Designing a minibinder against a Paenibacillus carboxymuconolactone decarboxylase family protein

This site posed a problem of mixed chemistry. Its largely helical surface set aromatic and aliphatic side chains among lysines and other polar groups, so a binder had to cover greasy patches while accommodating their charged neighbours.

Target sequence: METRFIMGKVFPKGYAAVGNLYKVATESSIEMTLQELMYIRASQINKCAFCIDGHTKKARAYGETEQRIYALSAWEDSNLFTEKEKAALALTESITLINKEQLPDSVYREVEKHFSQEEIAELIMAAIMINTFNRVAIATRLIP

Starting binder, 84 residues: VTERQYDRLEALAKEYKKEAKKIQKKAAAAGYSPKKVYQLLKKLEKKYQKKMKKVIKDDDDGDDDDDDDLYGYLLAFLFFYDFQ

The predicted pose of the binder on its target:
């Protein structure tokens, strides 16, 4: 399996646009460890090996444990994650699987218990950002 | 971004990864908090963004209208290269 092309070489303006979306996420008030959990989970759902490899390494660099990473695909049935983390993960799954149930009110109200409206906007954009990166990596066949 | 510029960016990205690994090894040995590790890695990222901007702007005739495009490009570049 070979990489199809390098986006940064073929379409620099598109590459820059994706990077600017990432900039917004990195300037977020949301804790980086939570952001990395969201990024790993979305990458698992989208089956993006390149992004799973990169974000699990970044999560570990920021202090994440292997046990939490291993359990992440089953976060709902686990006491390893806080209710705040579970709310953000549920939001991430809804946005990633947008065609399944859109963003149900039950998921949104759970997020409201733990986050301000500004923080919710940041969570939504972070979830969109990782889905965008997953799609670039998958479509161009980036390999870990 | 020209092919030559891209090659120079890749050389800088290799240096960045090497320095990031040094920070991670030191943090593990010294027991740094996750917040301190994040701050150190962010500082390193900013350092290398400046170096990479110089690679692009030294070959450019001074068109400044694309500063946001350049910053976005370099963030995407570091993101995807850091995962390799």
């Amino acid at each position: 399996m070979e990489t199809r092309f390098i986006m940064g070489k073929v379409f620099p303006k598109g590459y820059a646009a994706v990077g600017n979306l990432y900039k917004v996420a990195t300037e977020s008030s949301i804790e980086m460890t939570l952001q990395e959990l969201m990024y790993i989970r979305a990458s698992q759902i989208n089956k993006c090996a390149f992004c799973i490899d990169g974000h699990t390494k970044k999560a570990r660099a920021y202090g994440e444990t292997e046990q939490r990473i291993y359990a992440l695909s089953a976060w709902e049935d686990s006491n390893l994650f806080t209710e705040k983390e579970k709310a953000a993960l549920a939001l991430t799954e809804s946005i990633t699987l947008i065609n399944k149930e859109q963003l149900p009110d039950s998921v949104y109200r759970e997020v409201e218990k733990h986050f301000s409206q500004e923080e919710i906007a940041e969570l939504i954009m972070a979830a969109i950002m990782i889905n965008t990166f997953n799609r670039v990596a998958i479509a161009t066949r980036l390999i870990p | 971004v020209t092919e030559r510029q891209y090659d120079r960016l890749e050389a800088l990205a290799k240096e960045y990864k090497k320095e990031a690994k040094k920070i991670q090894k030191k943090a593990a040995a010294a027991g740094y908090s996750p917040k301190k590790v994040y701050q150190l890695l962010k500082k390193l990222e900013k350092k290398y963004q400046k170096k990479m901007k110089k690679v692009i702007k030294d070959d450019d005739d001074g068109d400044d209208d694309d500063d946001d495009d350049l910053y976005g490009y370099l963030l995407a570049f570091l993101f995807f290269y850091d995962f390799q």

All structures and outcomes here came from computational prediction, with nothing measured in an assay. Mutated positions always belong to the binder.

1. The first design changed F to Y at position 79, in helix 3, where F79 lay against the target's Y22, H55 and F133. It scored above the starting design and was carried forward. Y79 kept those contacts and added a hydrogen bond to H55, so the hydroxyl probably supplied a polar partner without sacrificing ring packing.

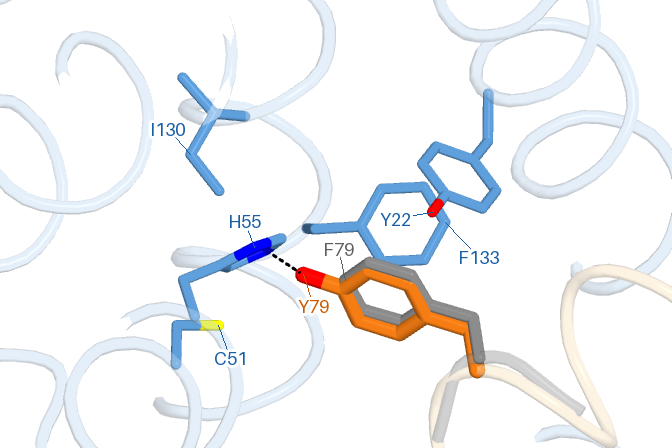
F to Y at position 79 near target Y22, H55 and F133, with the old side chain gray, the new one orange and target residues blue. Only one of the repeated predictions is pictured each time, with dashes for its possible hydrogen bonds; the text counts only contacts that most of the models share.

2. Two helix 3 mutations came together, Y to H at position 71 and F to V at position 83. Y71 had touched the target's K23, and F83 its F50, C51, G54, H55 and K58. The design scored about level with the best design so far and was not kept. H71 still met K23, while V83 touched F50, D53 and G54. Neither original ring seemed essential, though opposing effects could have cancelled.

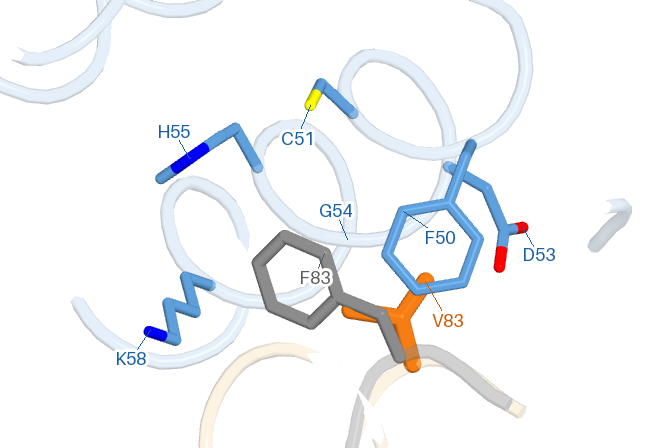
F to V at position 83, with target F50, D53, G54 and H55.

3. P to A at position 34, in helix 2, accompanied F to L at position 80, in helix 3. P34 had rested on the target's Y62 and G63, and F80 on its Y15, F50, F133, V136 and L142. The pair scored below the best design so far. A34 only grazed Y62, and L80 retained just F50 and L142. Poorer filling of that hydrophobic pocket was a plausible cause, but neither mutation was isolated.

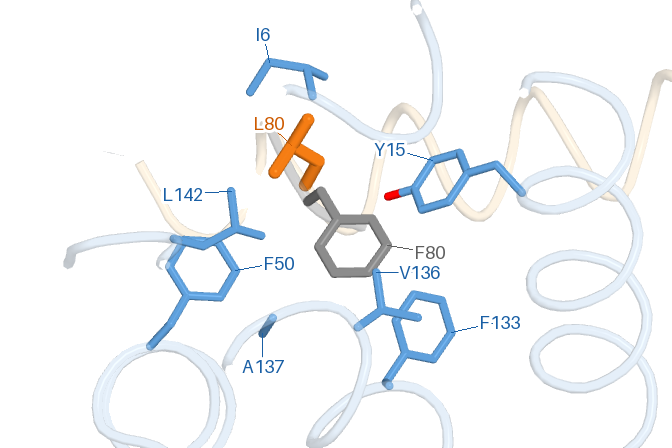
F to L at position 80, with target Y15, F50, F133, V136 and L142.

4. This design combined Y to R at position 6, in helix 1, with A to V at position 76, in helix 3. Y6 had contacted the target's I6 and K9, and A76 its Y15. It scored far below the best design so far, and no reliable binding arrangement was predicted. Arginine might have been repelled by K9, or branched valine might have crowded Y15, but there were no contacts to check either idea against.

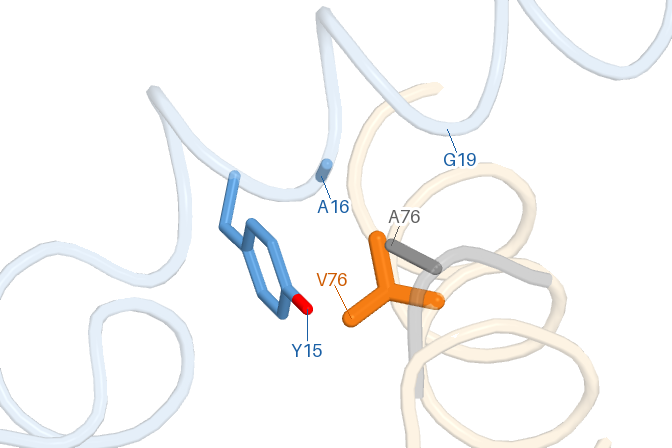
A to V at position 76, with target Y15, A16 and G19.

5. In helix 2, L to F at position 41 replaced a leucine that scarcely reached the target's A61 and Y62. The result scored above the best design so far and took its place. F41 packed against A61, as did the binder's Q24, while its V37 met Y62. The larger ring probably closed a gap at this patch.

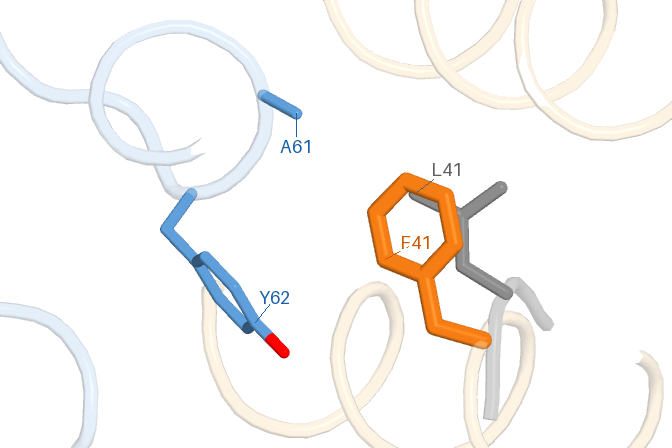
L to F at position 41, with target A61 and Y62.

6. D to E at position 68 lengthened a helix 3 residue that shared a backbone hydrogen bond with the target's N20. The design scored much the same as the best design so far and was set aside. E68 preserved the bond and the charge, and its extra length found no new partner.

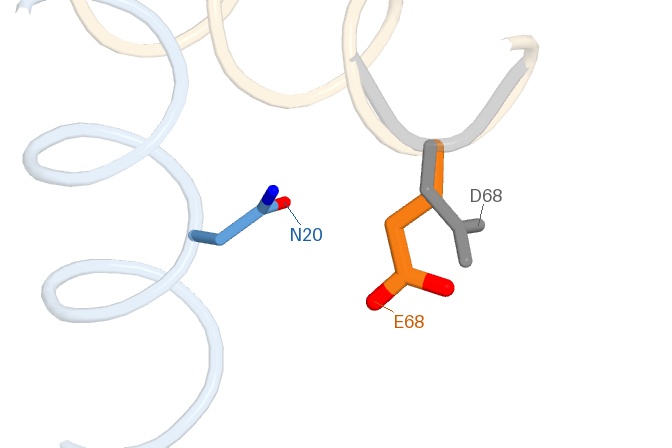
D to E at position 68, with target N20.

7. Q to R at position 24, in helix 1, was paired with D to L at position 65, in a loop. Q24 had touched the target's A61, while D65 had no persistent partner. Together they scored above the best design so far, and both were carried forward. R24 packed against K57 as well as A61, and L65 lay on P12 and K13. Lysine's hydrocarbon stem offers a packing surface, which both may have used, but their contributions could not be separated.

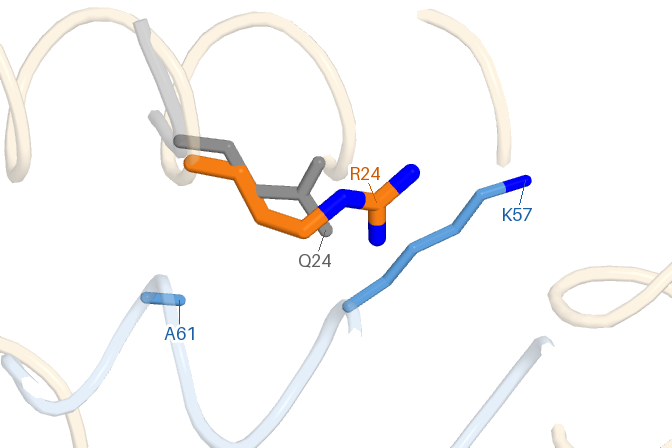
Q to R at position 24, with target K57 and A61.

8. P to E at position 34 replaced a proline that now sat against the target's T33. The design scored neither clearly above nor below the best design so far and was not adopted. E34 touched E31, M32 and Y62, and hydrogen bonded to T33 and the backbone of M32 and T33. The cost of stripping water from a carboxylate may have offset these additions.

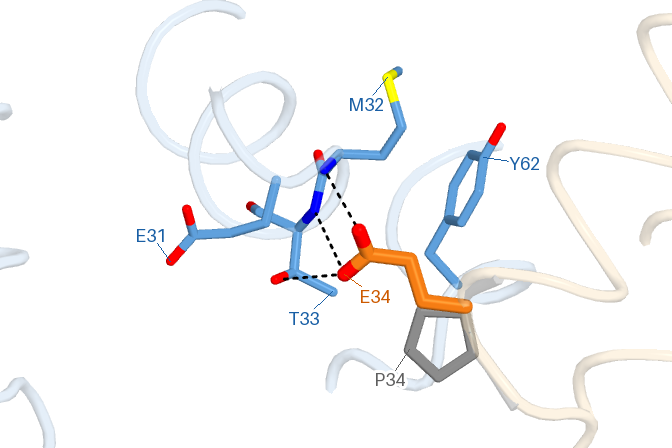
P to E at position 34, with target E31, M32, T33 and Y62.

9. A to M at position 27 enlarged a helix 1 residue that only brushed the target's A61. This scored below the best design so far. M27 packed against A61, but the binder's R24 lost the target's K57, suggesting that the added bulk disturbed a neighbouring contact.

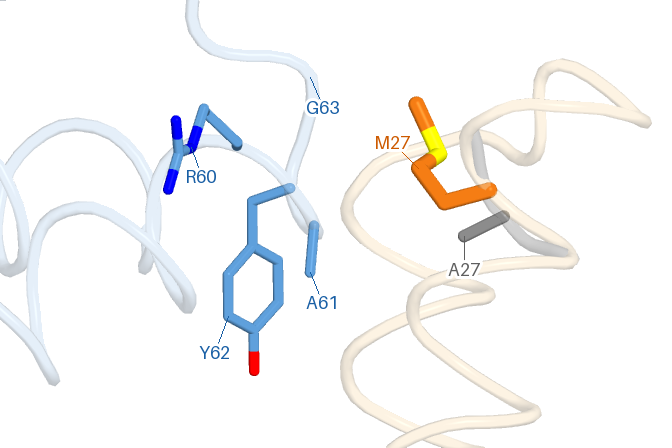
A to M at position 27, with target A61 and Y62.

10. Y to F at position 6 removed the hydroxyl from a ring lying on the target's K9. The design scored on a par with the best design so far, so tyrosine stayed. F6 touched I6, G8 and K9, and the hydroxyl appeared dispensable.

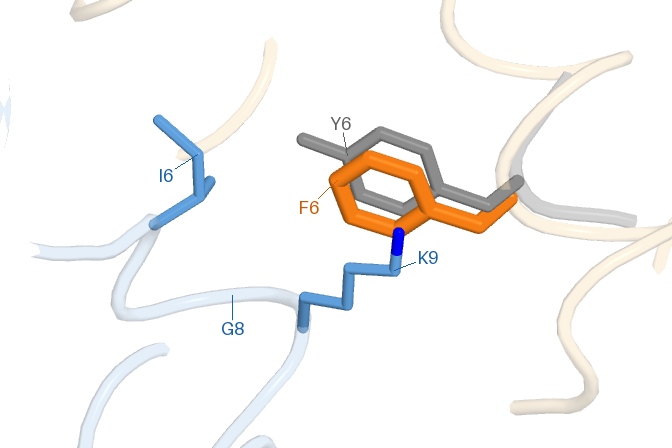
Y to F at position 6, with target I6, G8 and K9.

11. Y to D at position 38, in helix 2, exchanged a ring packed against the target's M32 and Y62 for a short acid. It scored about even with the best design so far and was not retained. D38 kept both contacts and hydrogen bonded to Y62. The target's E27 lost its salt bridge with the binder's K42, but also its unfavorable closeness to the binder's E45, so gains and losses may have balanced.

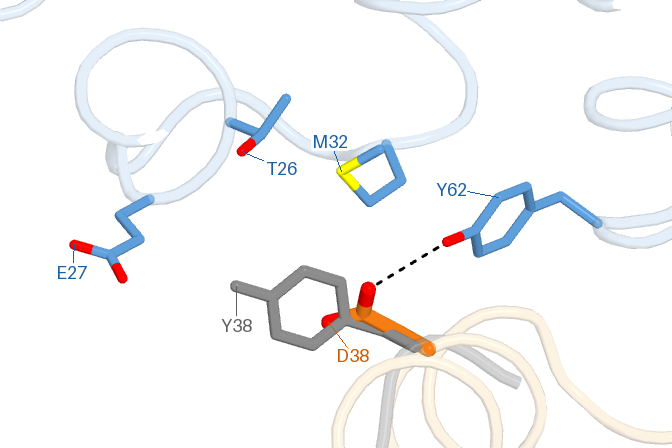
Y to D at position 38, with target E27, M32 and Y62.

12. F to R at position 77 put a charge in helix 3 where a ring had contacted the target's Y15. The design scored far below the best design so far. R77 still touched Y15, but the binder's R24 lost the target's K57 and A61, and its P34 lost T33. These distant changes suggested that a charge in this hydrophobic stretch had shifted the binder's fold or seating.

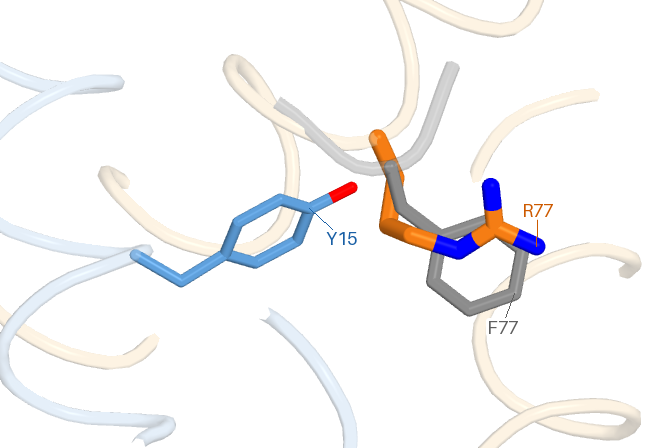
F to R at position 77, with target Y15.

13. F to L at position 41 restored the original residue in place of a ring now packed against the target's A61 and Y62. This scored far below the best design so far. L41 hardly reached Y62, and the binder's R24 came away from the target's K57 and A61. Consistent with design 5, the ring appeared to support this whole side of the interface.

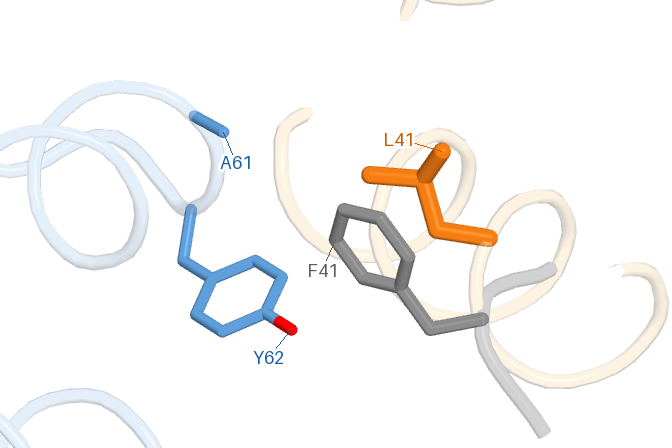
F to L at position 41, with target A61 and Y62.

14. A to G at position 27 was combined with F to L at position 80. A27 had skimmed the target's A61, while F80 lay among its Y15, F50, F133, V136 and L142. The combination scored below the best design so far. G27 remained marginal, and L80 lost F133 and V136, as in design 3. The repetition implicated leucine, although glycine could also have destabilized helix 1.

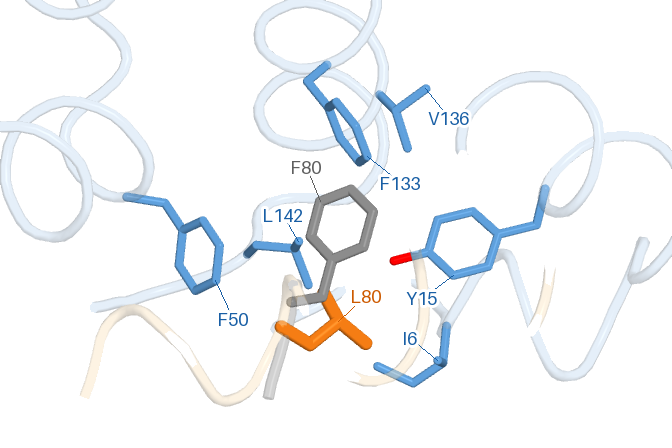
F to L at position 80, with target Y15, F50, F133, V136 and L142.

15. Q to R at position 84 altered the binder's last residue, which rested on the target's F50. It scored roughly equal to the best design so far and was not kept. R84 made the same contact, and its charge gained no partner.

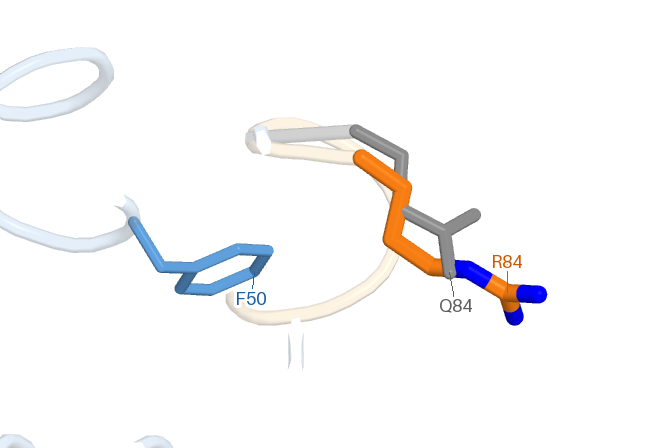
Q to R at position 84, with target F50.

16. A to K at position 76 placed a long, charged side chain where alanine had met the target's Y15. The design scored far below the best design so far. K76 touched Y15, G19 and F133 and shared a backbone hydrogen bond with Y15, but formed no salt bridge. Crowding and an unpaired charge were likely costs, and crowding would also fit the valine in design 4.

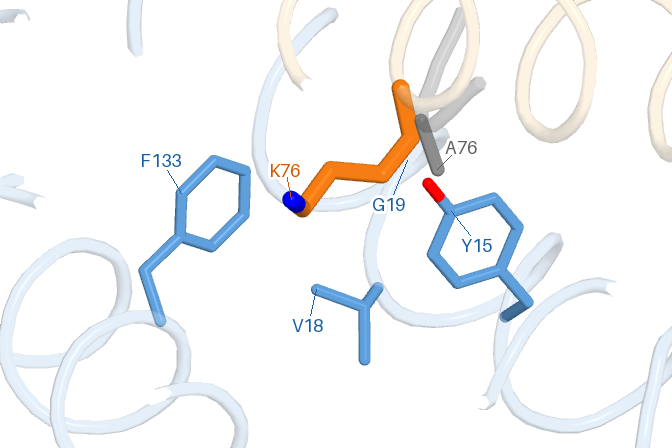
A to K at position 76, with target Y15, G19 and F133.

The best design overall was design 7, which scored far above the start and had a confidently predicted interface. It carried Q to R at position 24, L to F at position 41, D to L at position 65 and F to Y at position 79.

Final binder: VTERQYDRLEALAKEYKKEAKKIRKKAAAAGYSPKKVYQLFKKLEKKYQKKMKKVIKDDDDGDDLDDDDLYGYLLAFLYFYDFQ

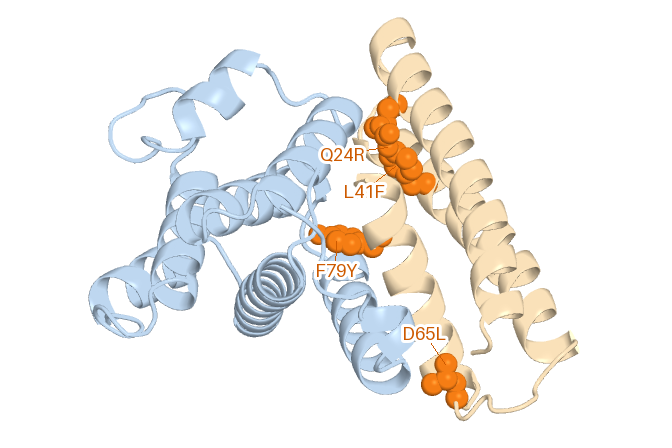
The final complex, with the target pale blue, the binder pale orange and side chains that differ from the start as orange spheres.

The predictions favored a largely hydrophobic helix 3 against this target. In the binder, that meant tyrosine at 79 to hydrogen bond with the target's H55, small alanine at 76 and phenylalanine at 77 beside its Y15, and probably phenylalanine at 80 to reach its F133 and V136. The binder's Y73 also lay along the target's G8, P12, Y15 and A16, but was never varied. Away from that helix, the predictions favored phenylalanine at 41 against the target's A61 and Y62, and the binder's R24 and L65 as a pair.

Binder positions 6, 34, 38, 68 and 84 tolerated the single substitutions tried, as did 71 and 83 when changed together. The predictions disfavored positive charge at 76 or 77, methionine at 27, and leucine at 41 or, less certainly, 80. Extra contacts alone were a poor guide, since they seemed to help only when the side chain suited its surroundings.